# A nanobody against a bacterial protein tyrosine phosphatase

The surface this nanobody covers on its target, a bacterial protein tyrosine phosphatase, is formed mainly by a loop rich in histidine and tyrosine and a neighbouring helix. All structures and outcomes here come from computation, and none has been checked by experiment.

Target sequence: MTEKKHRILFVCMGNICRSPTAEGLLIEKVNAENTSLKYEIDSCGTHDYHLGHPPDARSQEAAAQRGIDLSDLRSRKIRSSDFEYFDLILVMDNLNRENLMHLCPDDHKYKIKLMLDYLPGHSLDEVPDPYYGGDRGFEEVLDILEEAIEALYEDLC

Starting nanobody: QVQLVESGGGSVQAGGSLRLSCAASGSDDIVFSMGWYRQAPGKQRELVAAIDIVGSPYYADFVKGRFTISRDNAKNTVYLQMNSLKPEDTAVYYCKAEVIKRDSDYYSYDYWGQGTQVTVSS

The two are predicted to dock like this:
């Protein structure tokens, strides 16, 4: 029996706030559980506005306070090959999803899901974009994504 | 191939307004995003504003609420309303369109307009 490898891609608009935070959180989770060899984890953006930039300093600071180092991550735009390679493509909000539906071949669209589909009882349906908000927005994103990543990990096991 | 036709540039005094437009033609492919970049002499080309096919705008930090981007998907036309113009806004403004070929293994193509001069005098 071939052991299943989980190939997971997190997607937001710019790949500097929400999606790299989700990537870092899942990487930490699989490392803590000693299951990292069963996963390939990456993040990207629907747009190239921040191409090659590290995560937003505010995202990095909020993550670092929780022991998560995002400093080596760099923004990239989604590639057509990503839709074939990854098994699960997790978008942060409905605008991300709608944009990806314009980019994704029909036979791979089933892979695209909202991150918060893993928290069906939550008061929010989407991970809010913290970019134009104050520091509280970045902590809120971390809180939501931590909960969602825990639920995601339990589902994949 | 996609052709981009820009208009609306010119000269104004500081505090004035200009409206740029850019129409994309010549393709049945998806125009995923359209936007404006600018380049002043001796500087690198930089993003000013962009808007995607779902109508979500993005603005560079230096815009600070002075510019508004909008898009007419039926005409494949993007508009940039530029208010409260400053001398540092003086540059050549280029329209960019990102076009996706849905039936290929191929990524997006970027198309650029010829540029239109915006000059803001003190």
């Amino acid at each position: 029996m071939t052991e299943k490898k989980h190939r997971i891609l997190f997607v937001c608009m710019g790949n500097i706030c929400r999606s790299p935070t989700a990537e870092g959180l899942l990487i930490e989770k699989v490392n803590a559980e000693n299951t990292s060899l069963k996963y390939e984890i990456d993040s990207c953006g629907t747009h190239d506005y921040h191409l090659g930039h590290p995560p937003d300093a505010r995202s990095q600071e909020a993550a670092a306070q929780r022991g998560i180092d995002l400093s080596d991550l760099r923004s990239r735009k989604i590639r057509s090959s990503d839709f074939e390679y990854f098994d699960l493509i997790l978008v942060m909000d409905n605008l991300n999803r709608e944009n990806l539906m314009h980019l994704c071949p029909d036979d791979h669209k089933y892979k695209i899901k909202l991150m918060l589909d893993y928290l069906p009882g939550h008061s929010l349906d989407e991970v809010p974009d913290p970019y134009y908000g104050g520091d509280r927005g970045f902590e809120e994103v971390l809180d939501i994504l931590e909960e969602a990543i825990e639920a995601l990990y339990e589902d994949l096991c | 191939q996609v052709q981009l036709v820009e208009s609306g540039g010119g000269s104004v005094q500081a505090g004035g307004s200009l409206r740029l437009s850019c129409a994309a033609s010549g393709s049945d492919d998806i125009v995923f995003s359209m936007g404006w970049y600018r380049q002043a002499p001796g500087k690198q080309r930089e993003l000013v504003a962009a808007i995607d096919i779902v109508g979500s705008p993005y603005y560079a930090d230096f815009v600070k609420g002075r510019f508004t981007i909008s898009r007419d998907n039926a005409k494949n036309t993007v508009y940039l309303q530029m208010n409260s113009l400053k001398p540092e806004d003086t540059a050549v403004y280029y329209c960019k369109a990102e076009v996706i070929k849905r039936d290929s293994d191929y990524y997006s193509y970027d198309y650029w307009g010829q540029g239109t001069q915006v000059t803001v005098s003190s």

Residues are numbered sequentially along each chain, without an antibody numbering scheme. Every replacement is in the binder, and each variant is built on and compared with the working design, the best so far.

## The edges of the site

Ser56Thr, Tyr107Gln and Ser108Arg together are predicted to weaken binding. In CDR3, Tyr107 packs against target Ser80 and Ser108 grazes target Lys77, while Ser56 in CDR2 brushes target Leu95. The variant cannot be placed reliably, but losing a ring and putting arginine near a lysine are both plausible costs. The starting nanobody remains the working design.

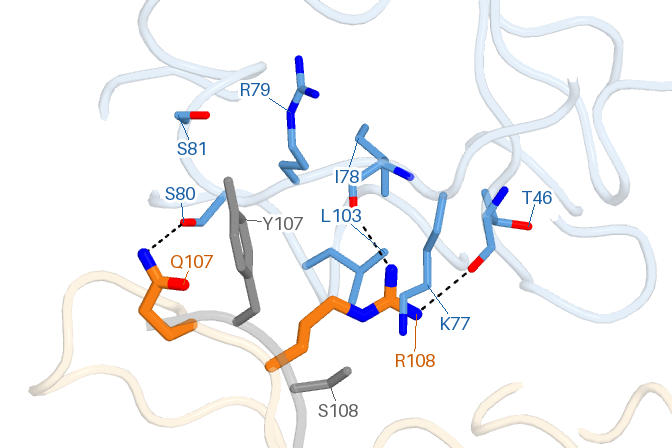
Ser108Arg and Tyr107Gln near target Lys77 and Ser80, with old side chains gray, new ones orange and target residues blue. Throughout, dashed lines are the polar contacts of just the one model drawn; the text follows the consensus of the predictions, so the two can differ.

With Ile30Asp and Ile100Val, the complex is likely tighter. Ile30 in CDR1 only skims target His102, whereas aspartate hydrogen-bonds to it. In CDR3, the shorter Val100 trades packing on target Leu103 for light contact with Leu103 and His102. The new hydrogen bond may explain the gain, though neither replacement is tested alone. Both are carried forward.

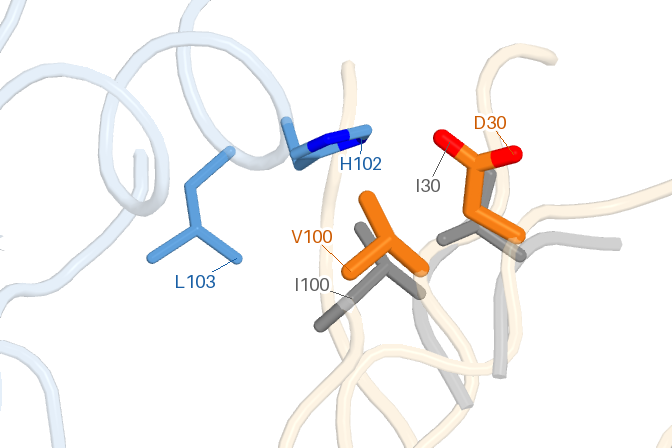
Ile100Val and Ile30Asp beside target His102 and Leu103.

## The centre, between loop and helix

What Phe32Leu, Tyr58Trp and Tyr107Ser produce is weaker predicted binding. Phe32 in CDR1 spans target His47 on the loop and Asn99, His102 and Leu103 on the helix; leucine reaches only the last two. Tyr58 in CDR2 lies against target Tyr49 and His50, but tryptophan keeps only Tyr49. Ser107 exchanges packing on target Ser80 for a hydrogen bond, apparently too little compensation. The variant is set aside.

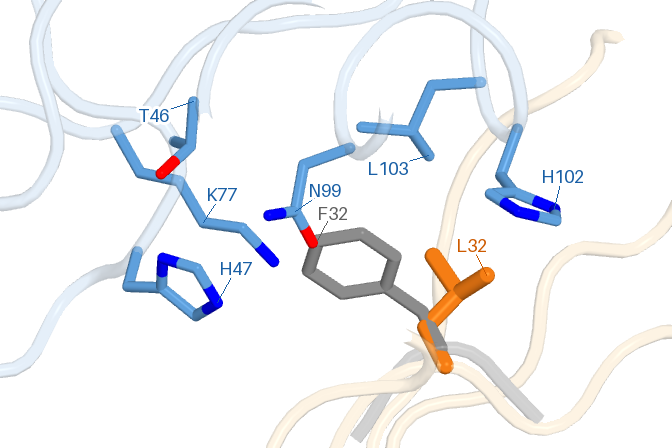
Phe32Leu among target His47, Asn99, His102 and Leu103.

For Asp30Ile, Asp52Asn and Tyr109Glu, the binding outlook is likely very negative, with no dependable pose. Asp30 gives up its bond to target His102, although the starting design docks with isoleucine there. Tyr109 has no steady contact to lose. Suspicion falls on Asp52 in CDR2, which hydrogen-bonds to target His47 and Asn99: asparagine has a similar shape, but lacks the charge and swaps an acceptor for a donor.

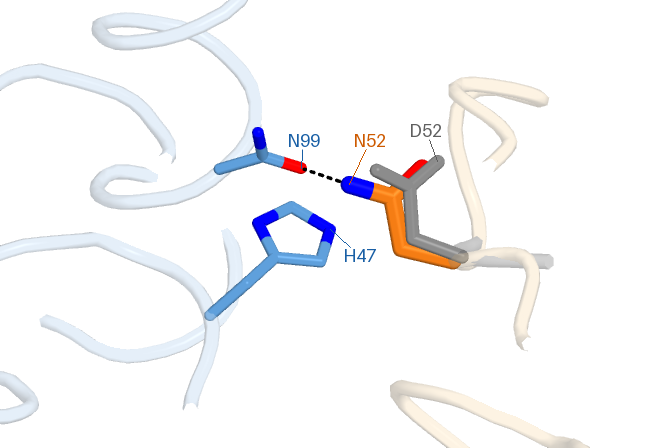
Asp52Asn beside target His47 and Asn99.

Binding after Phe32Gln and Tyr58Met is tentatively predicted to be much reduced. Flexible chains replace the ring bridging target His47 and the helix and the ring resting on target Tyr49 and His50. No reliable arrangement emerges, suggesting that flat, rigid surfaces matter at one or both positions.

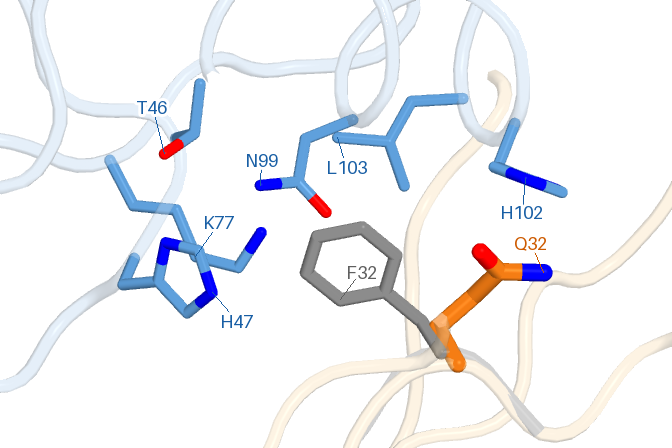
Phe32Gln overlaid on the earlier pose, near target His47, Asn99, His102 and Leu103.

Val54Asp and Val100Ser are predicted to weaken binding sharply, and the binder's placement becomes uncertain. Val54 in CDR2 packs on target Glu98 and Asn99, so aspartate would bring like charges together. Serine also removes the greasy surface that Val100 offers target Leu103.

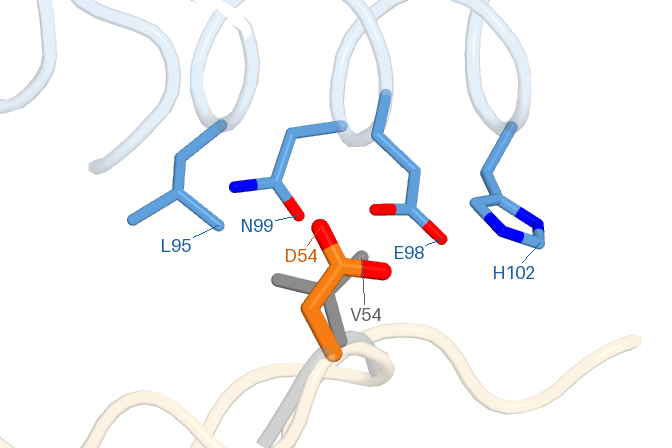
Val54Asp overlaid on the earlier pose, near target Leu95, Glu98 and Asn99.

The complex bearing Phe32Trp, Val54Pro and Val100Gly is likely far looser and has no convincing pose. Tryptophan may crowd the space between target His47 and the helix, proline may distort CDR2 beside target Glu98, and glycine offers target Leu103 no side chain. Their effects cannot be separated.

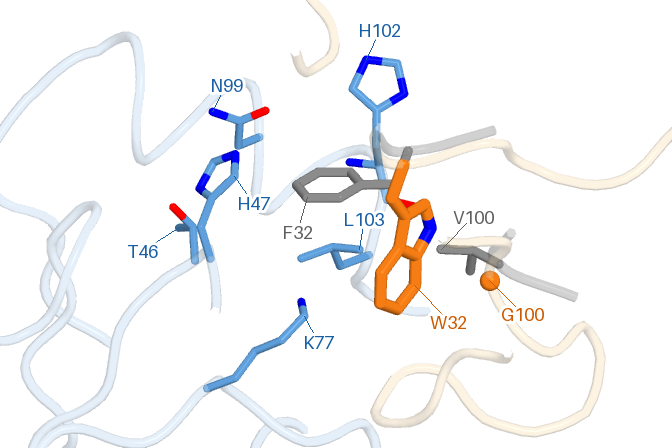
Phe32Trp and Val100Gly overlaid on the earlier pose, near target His47, His102 and Leu103.

Phe32Tyr and Tyr58Phe produce tighter binding in the prediction. Tyr32 retains the phenylalanine's packing and adds a hydrogen bond to the backbone of target Thr46, a natural use for its hydroxyl. Phe58 still rests on target Tyr49 and His50, so that packing needs no hydroxyl. Elsewhere, binder Val54 gains packing on target Leu95 and binder Tyr106 on target Leu103, while binder Lys96 loses its salt bridge to target Asp48. The pair shares the credit and enters the working design.

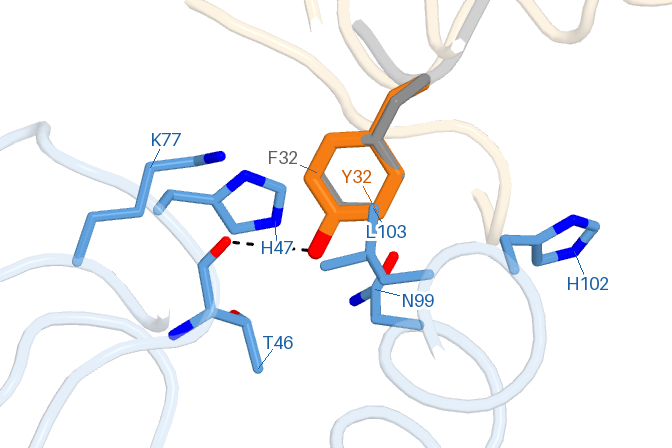
Phe32Tyr among target Thr46, His47, Asn99, His102 and Leu103.

## The CDR2 face

The outlook for binding with Asp52Thr and Ile53Leu is likely very poor. Threonine is shorter than aspartate and uncharged, so it may fail to link target His47 and Asn99. Leucine moves the branch of a side chain that packs on target His102. Without a trustworthy pose, both explanations remain inferences.

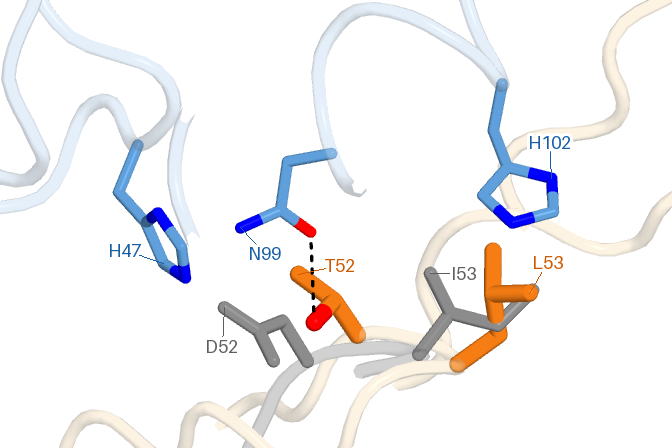
Asp52Thr and Ile53Leu near target His47, Asn99 and His102.

After Val54Lys and Tyr107Asn, predicted binding is tentatively much lower, and the binder finds no settled position. Lysine might seem a good partner for target Glu98, but it displaces a compact group fitted against target Leu95, Glu98 and Asn99. Tyr107 by now only brushes target Ser80, making position 54 the likelier cause.

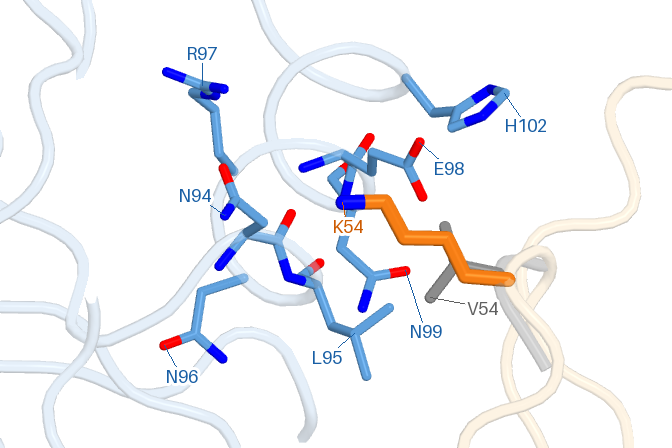
Val54Lys overlaid on the earlier pose, near target Leu95, Glu98 and Asn99.

Val54Ile and Tyr59Arg are expected to weaken binding greatly. Ile54 keeps target Glu98 but loses Leu95 and Asn99, and Arg59 gives up a faint contact with target Tyr132. Binder Asp30 loses its bond to target His102, and binder Tyr106 leaves target Leu103. Binder Tyr32 gains a hydrogen bond to target Asn99, and binder Lys96 pairs again with target Asp48, but binder Asp110 also approaches that acid. Even one extra carbon at position 54 may disturb the fit, though the arginine could contribute.

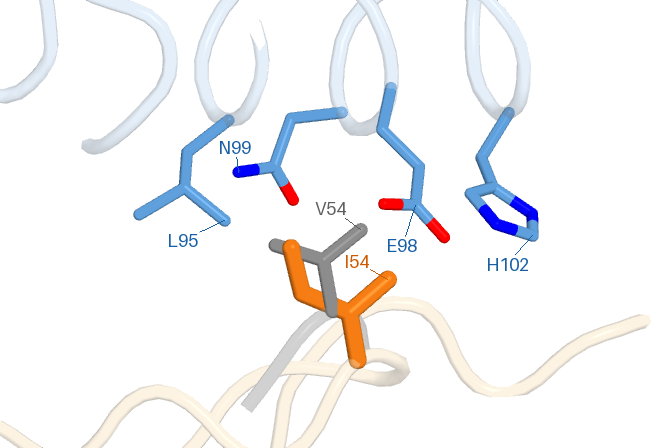
Val54Ile beside target Leu95, Glu98 and Asn99.

With Asp52Val and Val100Tyr, the complex is likely much looser. Valine's side chain cannot hydrogen-bond to target His47 or Asn99, and tyrosine may be too bulky where Val100 now packs on target Leu103. The model settles on no pose.

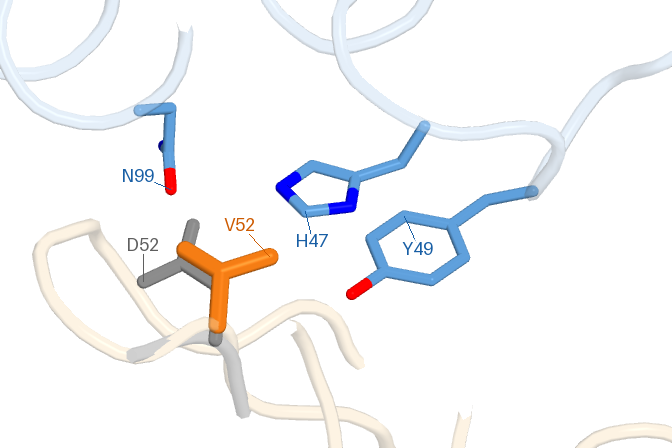
Asp52Val overlaid on the earlier pose, near target His47, Tyr49 and Asn99.

Ala50Val and Val54Leu yield far weaker predicted binding, again without a reliable placement. Both enlarge side chains that already touch the target, Ala50 at Tyr49 and Val54 at Leu95, Glu98 and Asn99. There may be no room for the added bulk.

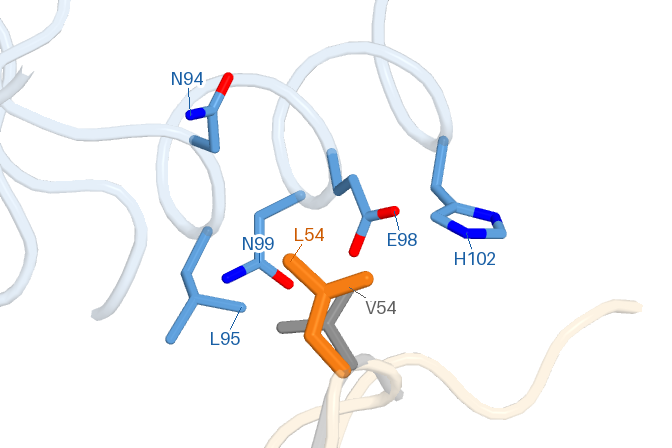
Val54Leu overlaid on the earlier pose, near target Leu95, Glu98 and Asn99.

For Asp52Asn with Val54Asn, the binding forecast is strongly negative, and the geometry is unresolved. The first removes the charge facing target His47, and the second makes the contact with target Leu95 polar. Both border target Asn99, whose surroundings may need the original pairing of acid and small hydrophobe. None of these CDR2 variants is retained.

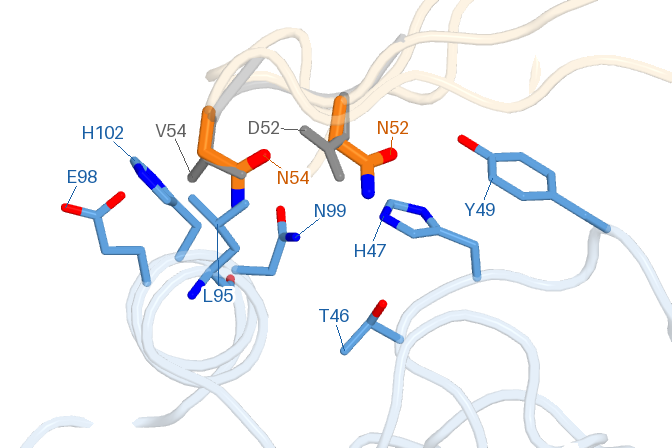
Val54Asn and Asp52Asn overlaid on the earlier pose, near target His47, Leu95 and Asn99.

## The end of the helix and the target loop

Binding after Val31Ile, Arg102Lys and Tyr106Gln is tentatively predicted to improve. Binder Arg102 in CDR3 has no steady contact, but lysine hydrogen-bonds to the backbone of target Met101 and Cys104 and packs on target His102, Leu103 and Cys104. Carbonyls exposed at the end of a helix suit a positive group, which may outweigh the nearness of target Lys109.

Gln106 abandons the tyrosine's packing on target Leu103 and Pro105, and position 31 makes no lasting contact either way. Binder Tyr107 gains a hydrogen bond to the backbone of target Leu103, while binder Asp30 loses its bond to target His102. No replacement is isolated, and all three are carried forward.

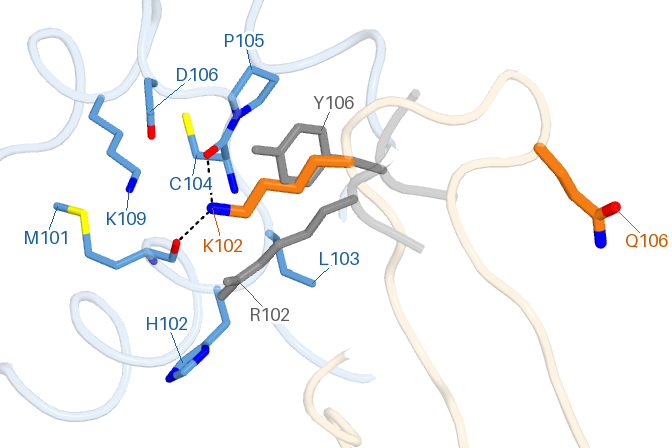
Arg102Lys and Tyr106Gln near target Met101, Leu103, Cys104, Pro105 and Lys109.

Ile51Phe, Val54Arg and Phe58Tyr are predicted to weaken binding severely, leaving no credible pose. Tyr58 packs on target Tyr49 and His50 in earlier designs, so it is the least suspect. Arginine may overfill the valine's place against the helix, and a ring at position 51, which only grazes target Tyr49, may disturb CDR2. The working design stands.

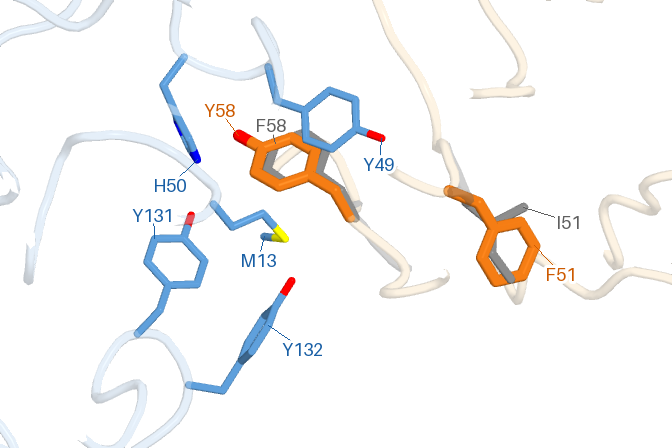
Phe58Tyr and Ile51Phe overlaid on the earlier pose, near target Tyr49 and His50.

## The complex as a whole

The best design carries Ile30Asp, Val31Ile, Phe32Tyr, Tyr58Phe, Ile100Val, Arg102Lys and Tyr106Gln. It is predicted to bind far better than the start, with a confidently modelled interface.

Final nanobody: QVQLVESGGGSVQAGGSLRLSCAASGSDDDIYSMGWYRQAPGKQRELVAAIDIVGSPFYADFVKGRFTISRDNAKNTVYLQMNSLKPEDTAVYYCKAEVVKKDSDQYSYDYWGQGTQVTVSS

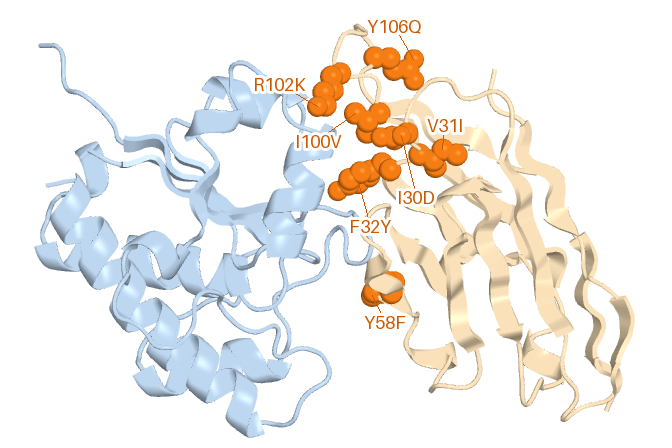
The final complex, with the target pale blue, the binder pale orange and side chains that differ from the start as orange spheres.

## What this target wants

Because the replacements come in groups, preferences at single positions are inferred. At the centre, the predictions favor tyrosine at binder position 32, bridging loop and helix and reaching the backbone of target Thr46. They also favor aspartate at 52 for target His47 and Asn99, and compact valine at 54 against the helix.

Target Tyr49 is covered by binder Leu47, a small Ala50 and a six-membered ring at 58, which also meets target His50. Modest hydrophobic side chains at binder positions 53 and 100 suit target His102 and Leu103. At the edges, binder Lys102 and Tyr107 bond to the target backbone, and binder Glu98 forms a salt bridge with target Lys77.

The predictions argue against neutralizing binder Asp52, replacing Val54 with anything larger or more polar, and exchanging the rings at 32 and 58 for aliphatic chains or tryptophan.